# Mutating a minibinder against a Cryptosporangium polyketide cyclase family protein

The starting design has 67 residues, forming three helices and a strand. Its target is a Cryptosporangium protein of the polyketide cyclase/dehydrase and lipid transport family, possibly a single domain.

Target: MPVLCATTLIHAPADVVFDLARDVREHTASLVHTAERVVPPGRVSGLLEEGDLVCFRARHFGLPLALDARVLRVDAPRSFTDEQVRGPFRSLRHDHVFVATGAGTLMTDRIVWESPLGVVGRLADEVAVRRQLLSILTARNTHLKRRAEVRASAP

Starting binder: MKKRKKESEEYLKKLKELAKKKNKDDFYIIVSPNENVSDALFEVTKQGEFKSVEDFLKALKKLIEKR

The predicted pose of the binder on its target:
């Protein structure tokens, strides 16, 4: 199965980073260039908790994208896991892991997915999907790092 | 030295270098080179907090070598 796993150092306490990472409004703020929004019946604001549903709507390359995810587990402030319950993938799971250090928090994201049947038959399409997921993750994590580090440096 | 071990050593080196970049504006994401590193990253969180990135990297290296 395709996998993307990336680690980001954020100079902020783990509890701060953890709460920002599961804050629904911070997610939509990080992807503003994709016109991302969250809609009912999923949670539309606040901190994601175990069992929560979140329903994302966005545009990628001018095409509307819909992805509904459910939070499977929350182990604050160490980790949480969500997975697609409806969307463009056959399956997608996203693990979020946070390790506190003296330099701040090491935030690791692991995304494991199965592409739609038509995409699985073409290796170039798998590379494009991986690149797009990395682009989305990079934008999200750049935003989270900025927000967390600003919050940690406030008097 | 095997290819996967060399990849893992390069990953650990990059992460150590990232830790030296205090409050740099540039976002820097280090992509895990293989599933062994990815699995070890999740296992290391069970050890709790670390005093330094150096201590984290030592623990991570141990888990990678165990696999």
């Amino acid at each position: 199965m395709p996998v993307l796993c990336a680690t980001t150092l954020i100079h902020a306490p783990a509890d701060v980073v953890f709460d920002l990472a599961r804050d629904v409004r911070e997610h939509t703020a990080s992807l503003v260039h994709t016109a991302e929004r969250v809609v009912p019946p999923g949670r539309v604001s606040g901190l994601l908790e175990e069992g929560d549903l979140v329903c994302f709507r966005a545009r990628h390359f001018g095409l509307p994208l819909a992805l509904d995810a459910r939070v499977l587990r929350v182990d604050a402030p160490r980790s949480f896991t969500d997975e697609q319950v409806r969307g463009p993938f056959r399956s997608l799971r996203h693990d979020h892991v946070f390790v506190a250090t003296g330099a701040g928090t090491l935030m690791t994201d692991r995304i494991v997915w199965e592409s739609p049947l038509g995409v699985v038959g073409r290796l170039a399409d798998e590379v494009a999907v991986r690149r797009q997921l990395l682009s989305i993750l990079t934008a999200r994590n750049t935003h989270l790092k900025r927000r967390a580090e600003v919050r940690a440096s406030a008097p | 030295m095997k290819k996967r071990k060399k990849e893992s050593e390069e990953y650990l080196k990059k992460l150590k270098e990232l830790a030296k970049k205090k409050n740099k504006d540039d976002f820097y994401i280090i992509v895990s080179p293989n599933e062994n590193v990815s699995d070890a990253l999740f296992e290391v969180t069970k050890q709790g907090e670390f005093k330094s990135v150096e201590d984290f990297l030592k623990a991570l290296k141990k888990l990678i070598e165990k696999r």

The binder's strand pairs with a target strand, with Ile30 and Ser32 making backbone hydrogen bonds to target Thr7 and Cys5. Binder Phe27 leans on a target helix around Thr138. The binder's second helix covers the target's sheet, where its Asp39 forms a salt bridge with target Arg110, while binder Phe50 and Phe56 rest on target Val99.

Nothing here has been made or tested: all structures and binding effects are computed. Each round mutates the current lead, initially this design, and is compared with it.

## Round 1

Problem: Does K22Q+T45S improve binding?

Solution: No, it is predicted to be roughly neutral, so neither mutation is kept. Position 22 has no lasting target contact. Losing a methyl group at 45 gives up target Val99 but keeps Val97, apparently at little cost.

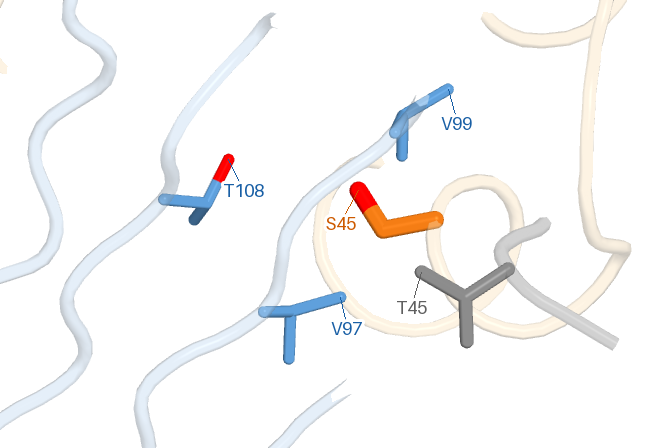
T45S near target Val97, Val99 and Thr108, with the old side chain gray, the new one orange and the target blue. These views use one predicted model apiece and draw its polar contacts as dashes; the text follows the consensus of the predictions, so the two can differ.

## Round 2

Problem: Is L18M+Y28Q+E49D+F50K worth synthesizing for tighter binding?

Solution: No, predicted binding is far worse, and the variant has no reliable placement. Leu18 had rested on target Leu9, Glu49 on Ala100, and Tyr28 only grazed the target. Replacing Phe50's ring with a charge beside nonpolar target Val99 is one plausible cause.

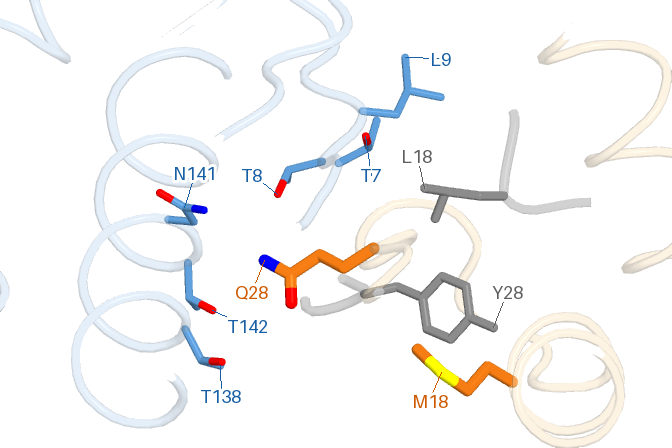
Y28Q and L18M with target Thr7, Thr8, Leu9 and Thr142.

## Round 3

Problem: Is F27W+I29L+L41Y+T45F a help, a hindrance or neither?

Solution: A large predicted hindrance, leaving the binding position uncertain. All four original residues lie against the target, at Thr138, Thr108 and Val97 among others. Three replacements are bulkier, so crowding may be responsible.

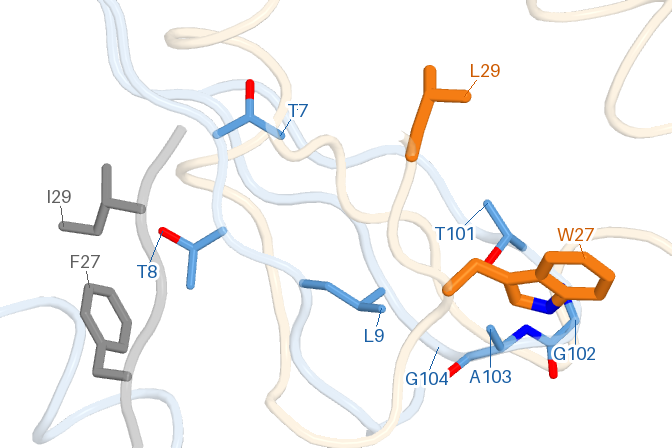
F27W and I29L, overlaid on the earlier design's pose, with target Thr7, Thr8, Leu9 and Thr101.

## Round 4

Problem: Does A19R+F56L send binding up, down or leave it flat?

Solution: Down, in the prediction. Position 19 grazes target Leu9 either way, and Leu56 still meets target Val99 and Leu106. The contacts leave the loss unexplained, though leucine may fill this nonpolar patch less fully.

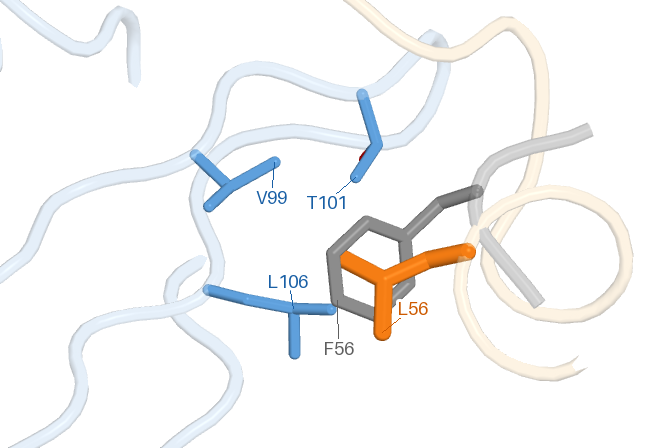
F56L with target Val99, Thr101 and Leu106.

## Round 5

Problem: Is V31A+F42I harmful or helpful?

Solution: Neither, as modelled, and the lead stands. Position 31 touches the target only lightly before and after. Ile42 loses target Asp95 but keeps Val97 and Arg110, suggesting that an aromatic ring is optional here.

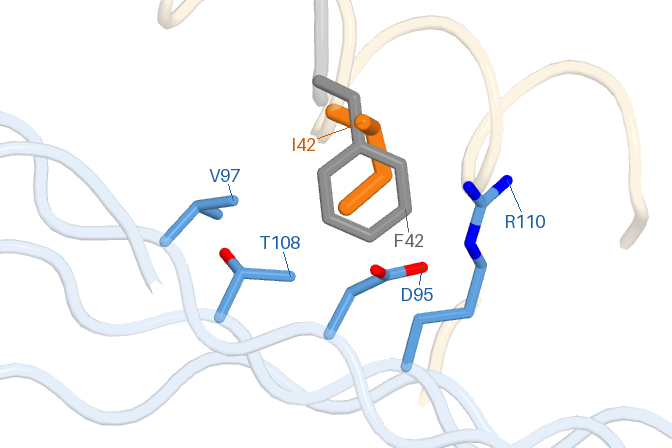
F42I with target Asp95, Val97, Thr108 and Arg110.

## Round 6

Problem: Does I30R+S38A improve binding?

Solution: No, predicted binding worsens. Arg30 loses the backbone bond to target Thr7, and Ala38 moves from target Cys5 to Arg110. The binder's Ser32 backbone bond and Asp39 salt bridge also go, suggesting that the strand pairing has slipped.

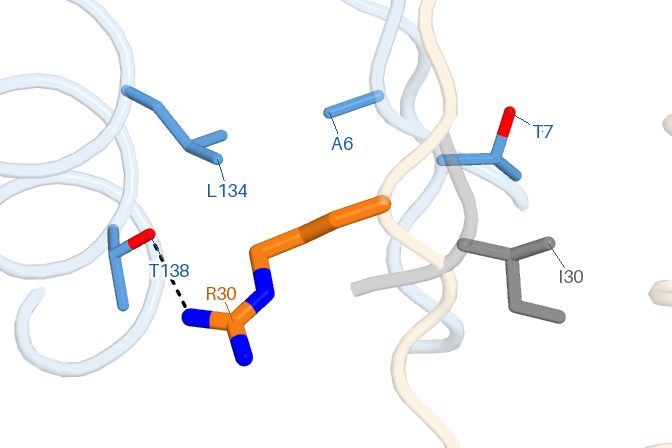
I30R with target Ala6, Thr7, Leu134 and Thr138.

## Round 7

Problem: Is I30L+T45S worth synthesizing for tighter binding?

Solution: Yes, it is predicted to bind better and becomes the current lead. Leu30 keeps the bond to target Thr7, Ser45 keeps Val97 but not Val99, and binder Gly48 gains a backbone bond to target Ala100. T45S appeared in the neutral first round, which hints at leucine or the combination without isolating either.

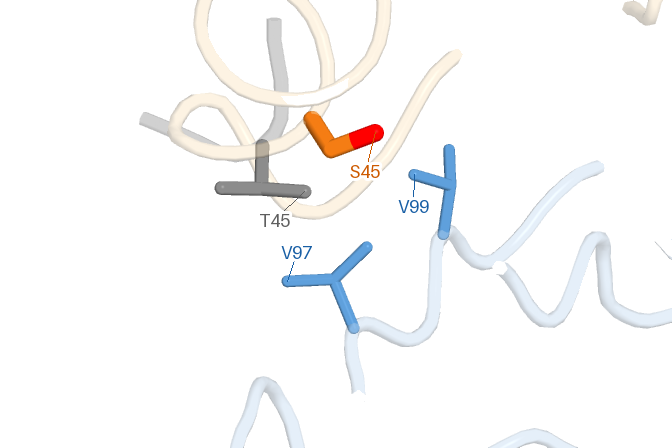
T45S with target Val97 and Val99.

## Round 8

Problem: What is the verdict on L30I+N34F+S45I+K51D?

Solution: A large predicted hindrance. Ile30 loses the bond to target Thr7, Ile45 moves from target Val97 to Arg78, and binder Gly48's new bond disappears. Phe34 stays off the target, and Asp51 keeps its backbone bond to target Gly102. Extra bulk at 45 may displace the helix.

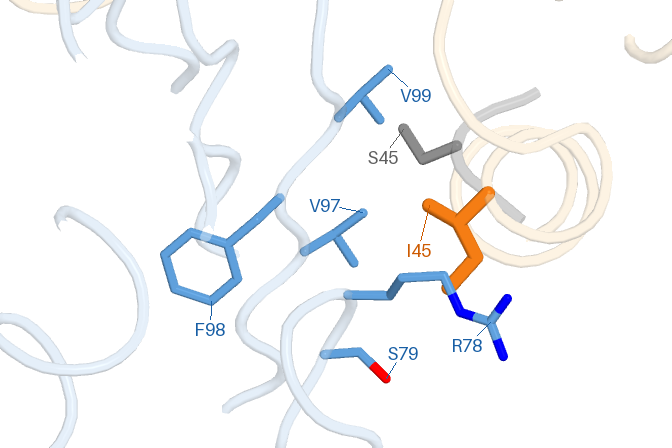
S45I with target Arg78, Val97 and Val99.

## Round 9

Problem: Up, down or flat for E49K+F50Y?

Solution: Flat, by prediction, so neither is carried forward. Lys49 still rests on target Ala100 despite the reversed charge. Tyr50 preserves both the packing on target Val99 and the backbone bond to Ala100, as one might expect from a similar ring.

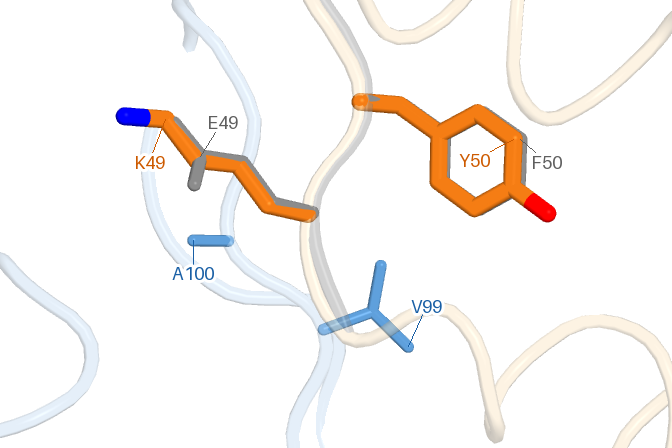
F50Y and E49K with target Val99 and Ala100.

## Round 10

Problem: Is K2E+L18M+D25G+F42M harmful or helpful?

Solution: Very helpful in the prediction, and it becomes the current lead. Positions 2 and 25 stay off the target, Met18 loosens from target Leu9, and Met42 keeps target Asp95, Val97 and Arg110 while losing Thr108. Binder Asn23 gains a hydrogen bond to target Lys145. Glycine's flexibility may let that loop settle, but no single mutation can be credited.

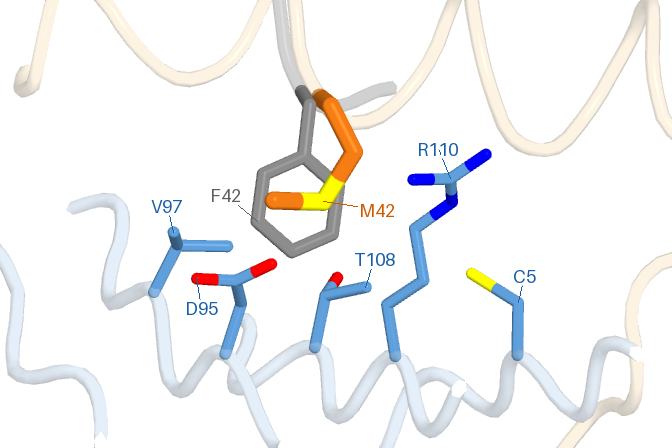
F42M with target Asp95, Val97, Thr108 and Arg110.

## Round 11

Problem: Does E49D+F50R improve binding?

Solution: No, predicted binding is far worse, with no dependable pose. The original pair covered target Ala100 and Val99. Since position 49 tolerated a charge reversal, trading the ring at 50 for a charged group is the likelier cause, though shortening 49 could contribute.

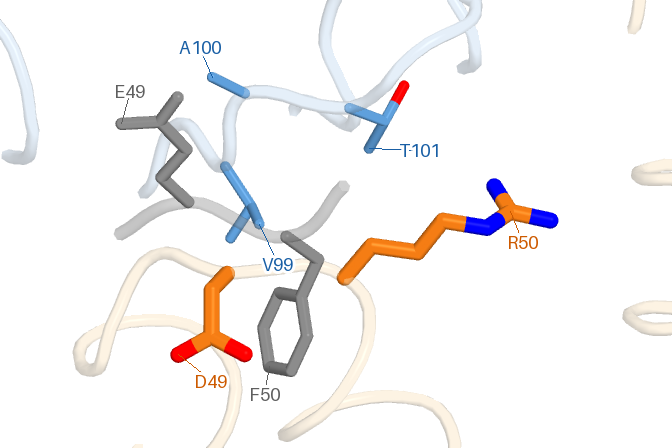
F50R and E49D with target Val99, Ala100 and Thr101.

## Round 12

Problem: Is Y28Q+L30V+M42F+F50K worth synthesizing for tighter binding?

Solution: No, it is expected to bind far worse. In this lead, Tyr28 bonds to target Leu9's backbone and to Thr142, and lies against Thr142 and Lys145; glutamine loses all of that. Val30 keeps its backbone bond, but Phe42 holds only target Val97, and Lys50 leaves Val99. Several anchors weaken together.

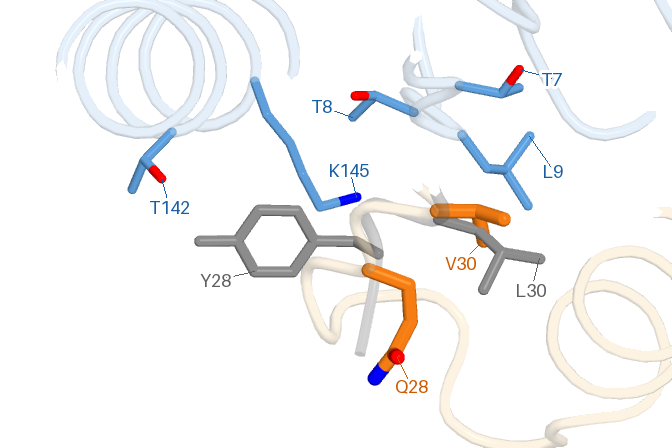
Y28Q and L30V with target Thr7, Leu9, Thr142 and Lys145.

## Round 13

Problem: Is N23R+L41A+Q47T+F50I a help, a hindrance or neither?

Solution: A large predicted hindrance. Arg23 loses asparagine's hydrogen bonds to target Lys145 and Glu149, perhaps being too long or repelled by the lysine. Ile50 keeps target Val99 but loses the backbone bond to Ala100, as does binder Gly48. Positions 41 and 47 give up only faint contacts.

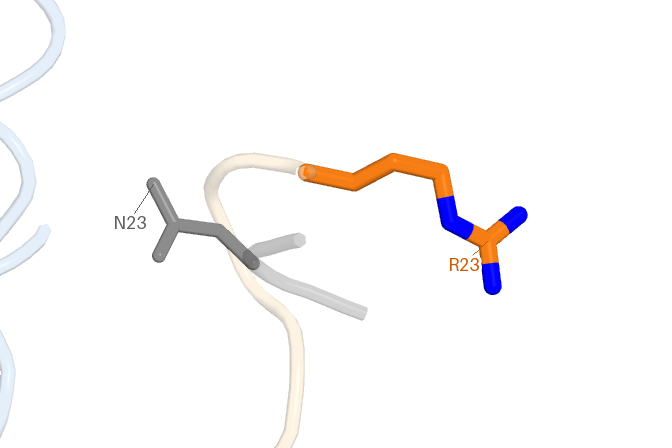
N23R, with the old binder overlaid on the new pose and no target residue close enough to draw.

## Round 14

Problem: Up, down or flat for L30K+D39S+K46R+K51L?

Solution: Sharply down, as computed. Lys30, like arginine earlier, loses the bond to target Thr7. Uncharged Ser39 cannot form the salt bridge with target Arg110, and Arg46 loses a hydrogen bond to target Arg78. Leu51 keeps its backbone bond to target Gly102.

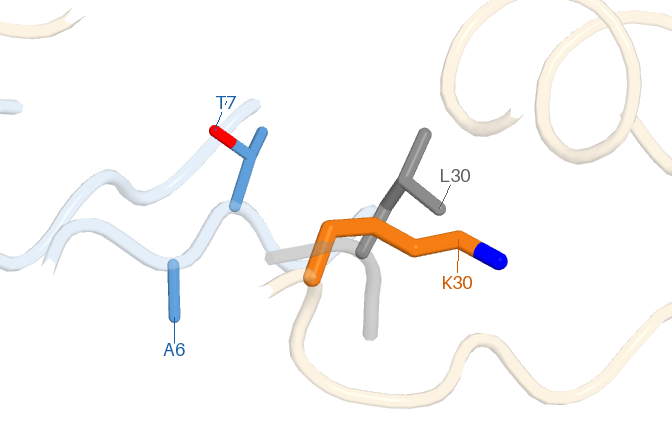
L30K with target Ala6 and Thr7.

## Round 15

Problem: Is D26K+K51D harmful or helpful?

Solution: Neither, by prediction, and the lead stays. Lys26 now brushes target Lys145, while Asp51 loses the backbone bond to target Gly102. Binder Asn23, Lys46 and Gly48 also lose hydrogen bonds, so the contacts do not explain the unchanged outcome.

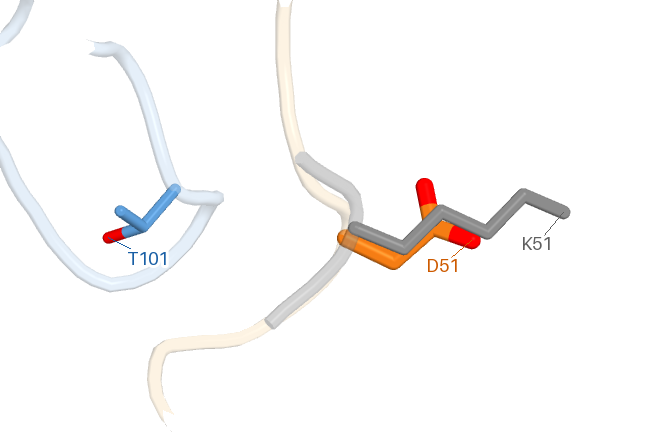
K51D beside target Thr101.

## Round 16

Problem: Does L41K+S45T+E49L+F56L improve binding?

Solution: No, predicted binding falls steeply and the placement becomes uncertain. Lys41 puts a charge where leucine skimmed target Cys5 and Thr7, and Leu56 again removes the ring from target Val99 and Leu106. Either could matter, as could the changes facing target Val97 and Ala100.

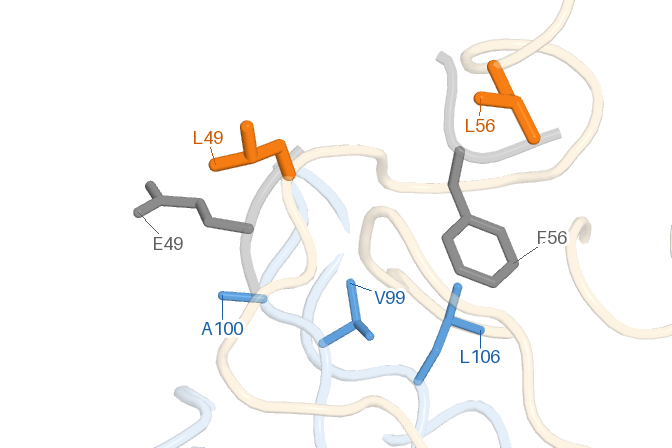
F56L and E49L, overlaid on the earlier design's pose, with target Val99, Ala100 and Leu106.

## Round 17

Problem: Is K21A+I29A+L30V+S45Y worth synthesizing for tighter binding?

Solution: No, it is predicted to bind worse. Ala29 gives up packing on target Thr8 and Thr138, and binder Tyr28 loses its bonds to target Leu9 and Thr142. Val30 keeps its bond, and position 21 stays clear. Tyr45 adds contacts with target Arg78 and Ser79, apparently too little to compensate.

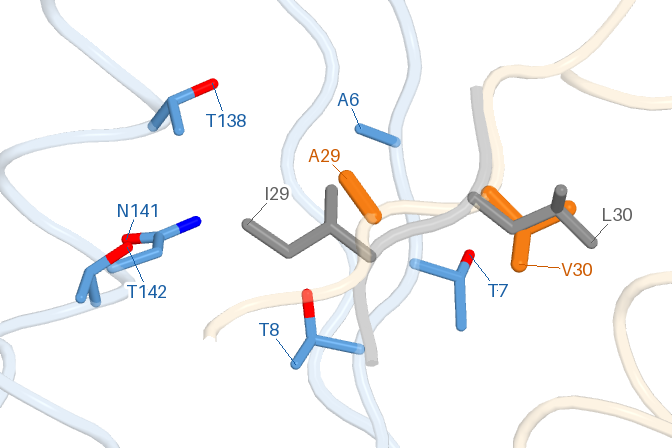
I29A and L30V with target Thr7, Thr8, Thr138 and Thr142.

## Round 18

Problem: What is the verdict on S8A+F27E?

Solution: Neither help nor hindrance, as modelled, so the lead stands. Neither position has a lasting target contact before or after, although binder Asn23 and Lys46 lose hydrogen bonds. Phe27, so well connected at the start, has left the interface in this lead, which probably explains the tolerance.

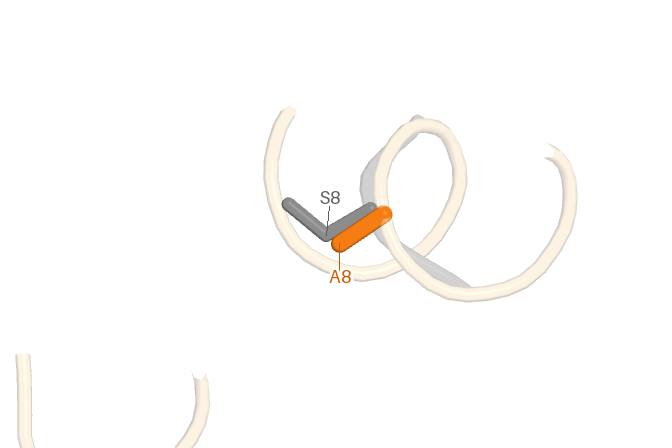
S8A, with no target residue close enough to draw.

## Round 19

Problem: Up, down or flat for L30Q+K46E+G48Y+F50Y?

Solution: Down, in the prediction. Gln30, Tyr48 and Tyr50 keep their backbone bonds, and Tyr48 adds packing on target Arg78, while Glu46 loses its bond to that arginine. The contacts explain little; a polar residue at 30 or loop strain from replacing glycine may contribute.

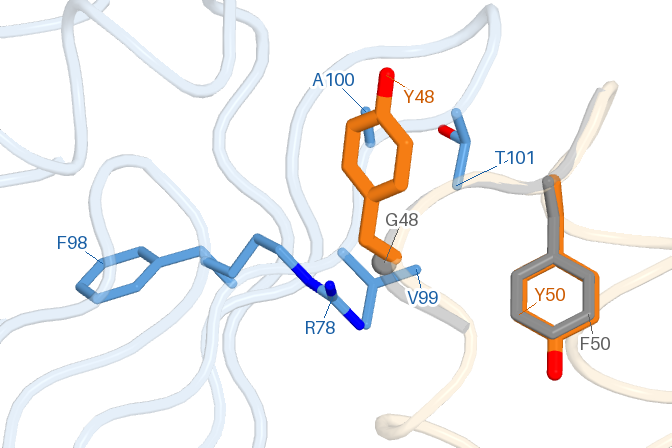
G48Y and F50Y with target Arg78, Val99 and Ala100.

## What this target wants

The best design is the round 10 lead, carrying K2E+L18M+D25G+I30L+F42M+T45S. It has a confidently modelled interface and is predicted to bind far better than the start.

Final binder: MEKRKKESEEYLKKLKEMAKKKNKGDFYILVSPNENVSDALMEVSKQGEFKSVEDFLKALKKLIEKR

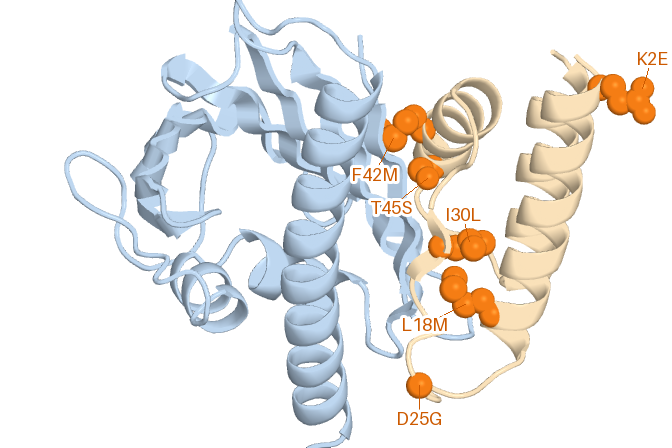
The final complex, with the target pale blue, the binder pale orange and the mutated side chains as orange spheres.

The predictions favor intact strand pairing, with binder positions 28, 30 and 32 bonded to target Leu9, Thr7 and Cys5. They favor leucine at 30, with Asn23, Tyr28 and Ile29 reaching the target helix from Thr138 to Glu149.

Across the target's sheet, they favor acidic Asp39 opposite target Arg110, a nonpolar side chain such as methionine at 42, and small Ser45 over target Val97. Aromatic rings at 50 and 56 suit target Val99, with the binder's loop at 48 to 51 making backbone bonds to target Ala100 and Gly102.

They disfavor positive charge at 30 or 50, bulk at 45, and smaller side chains at 28, 29 or 56. Each of these appeared only alongside other mutations, so the individual preferences remain inferences.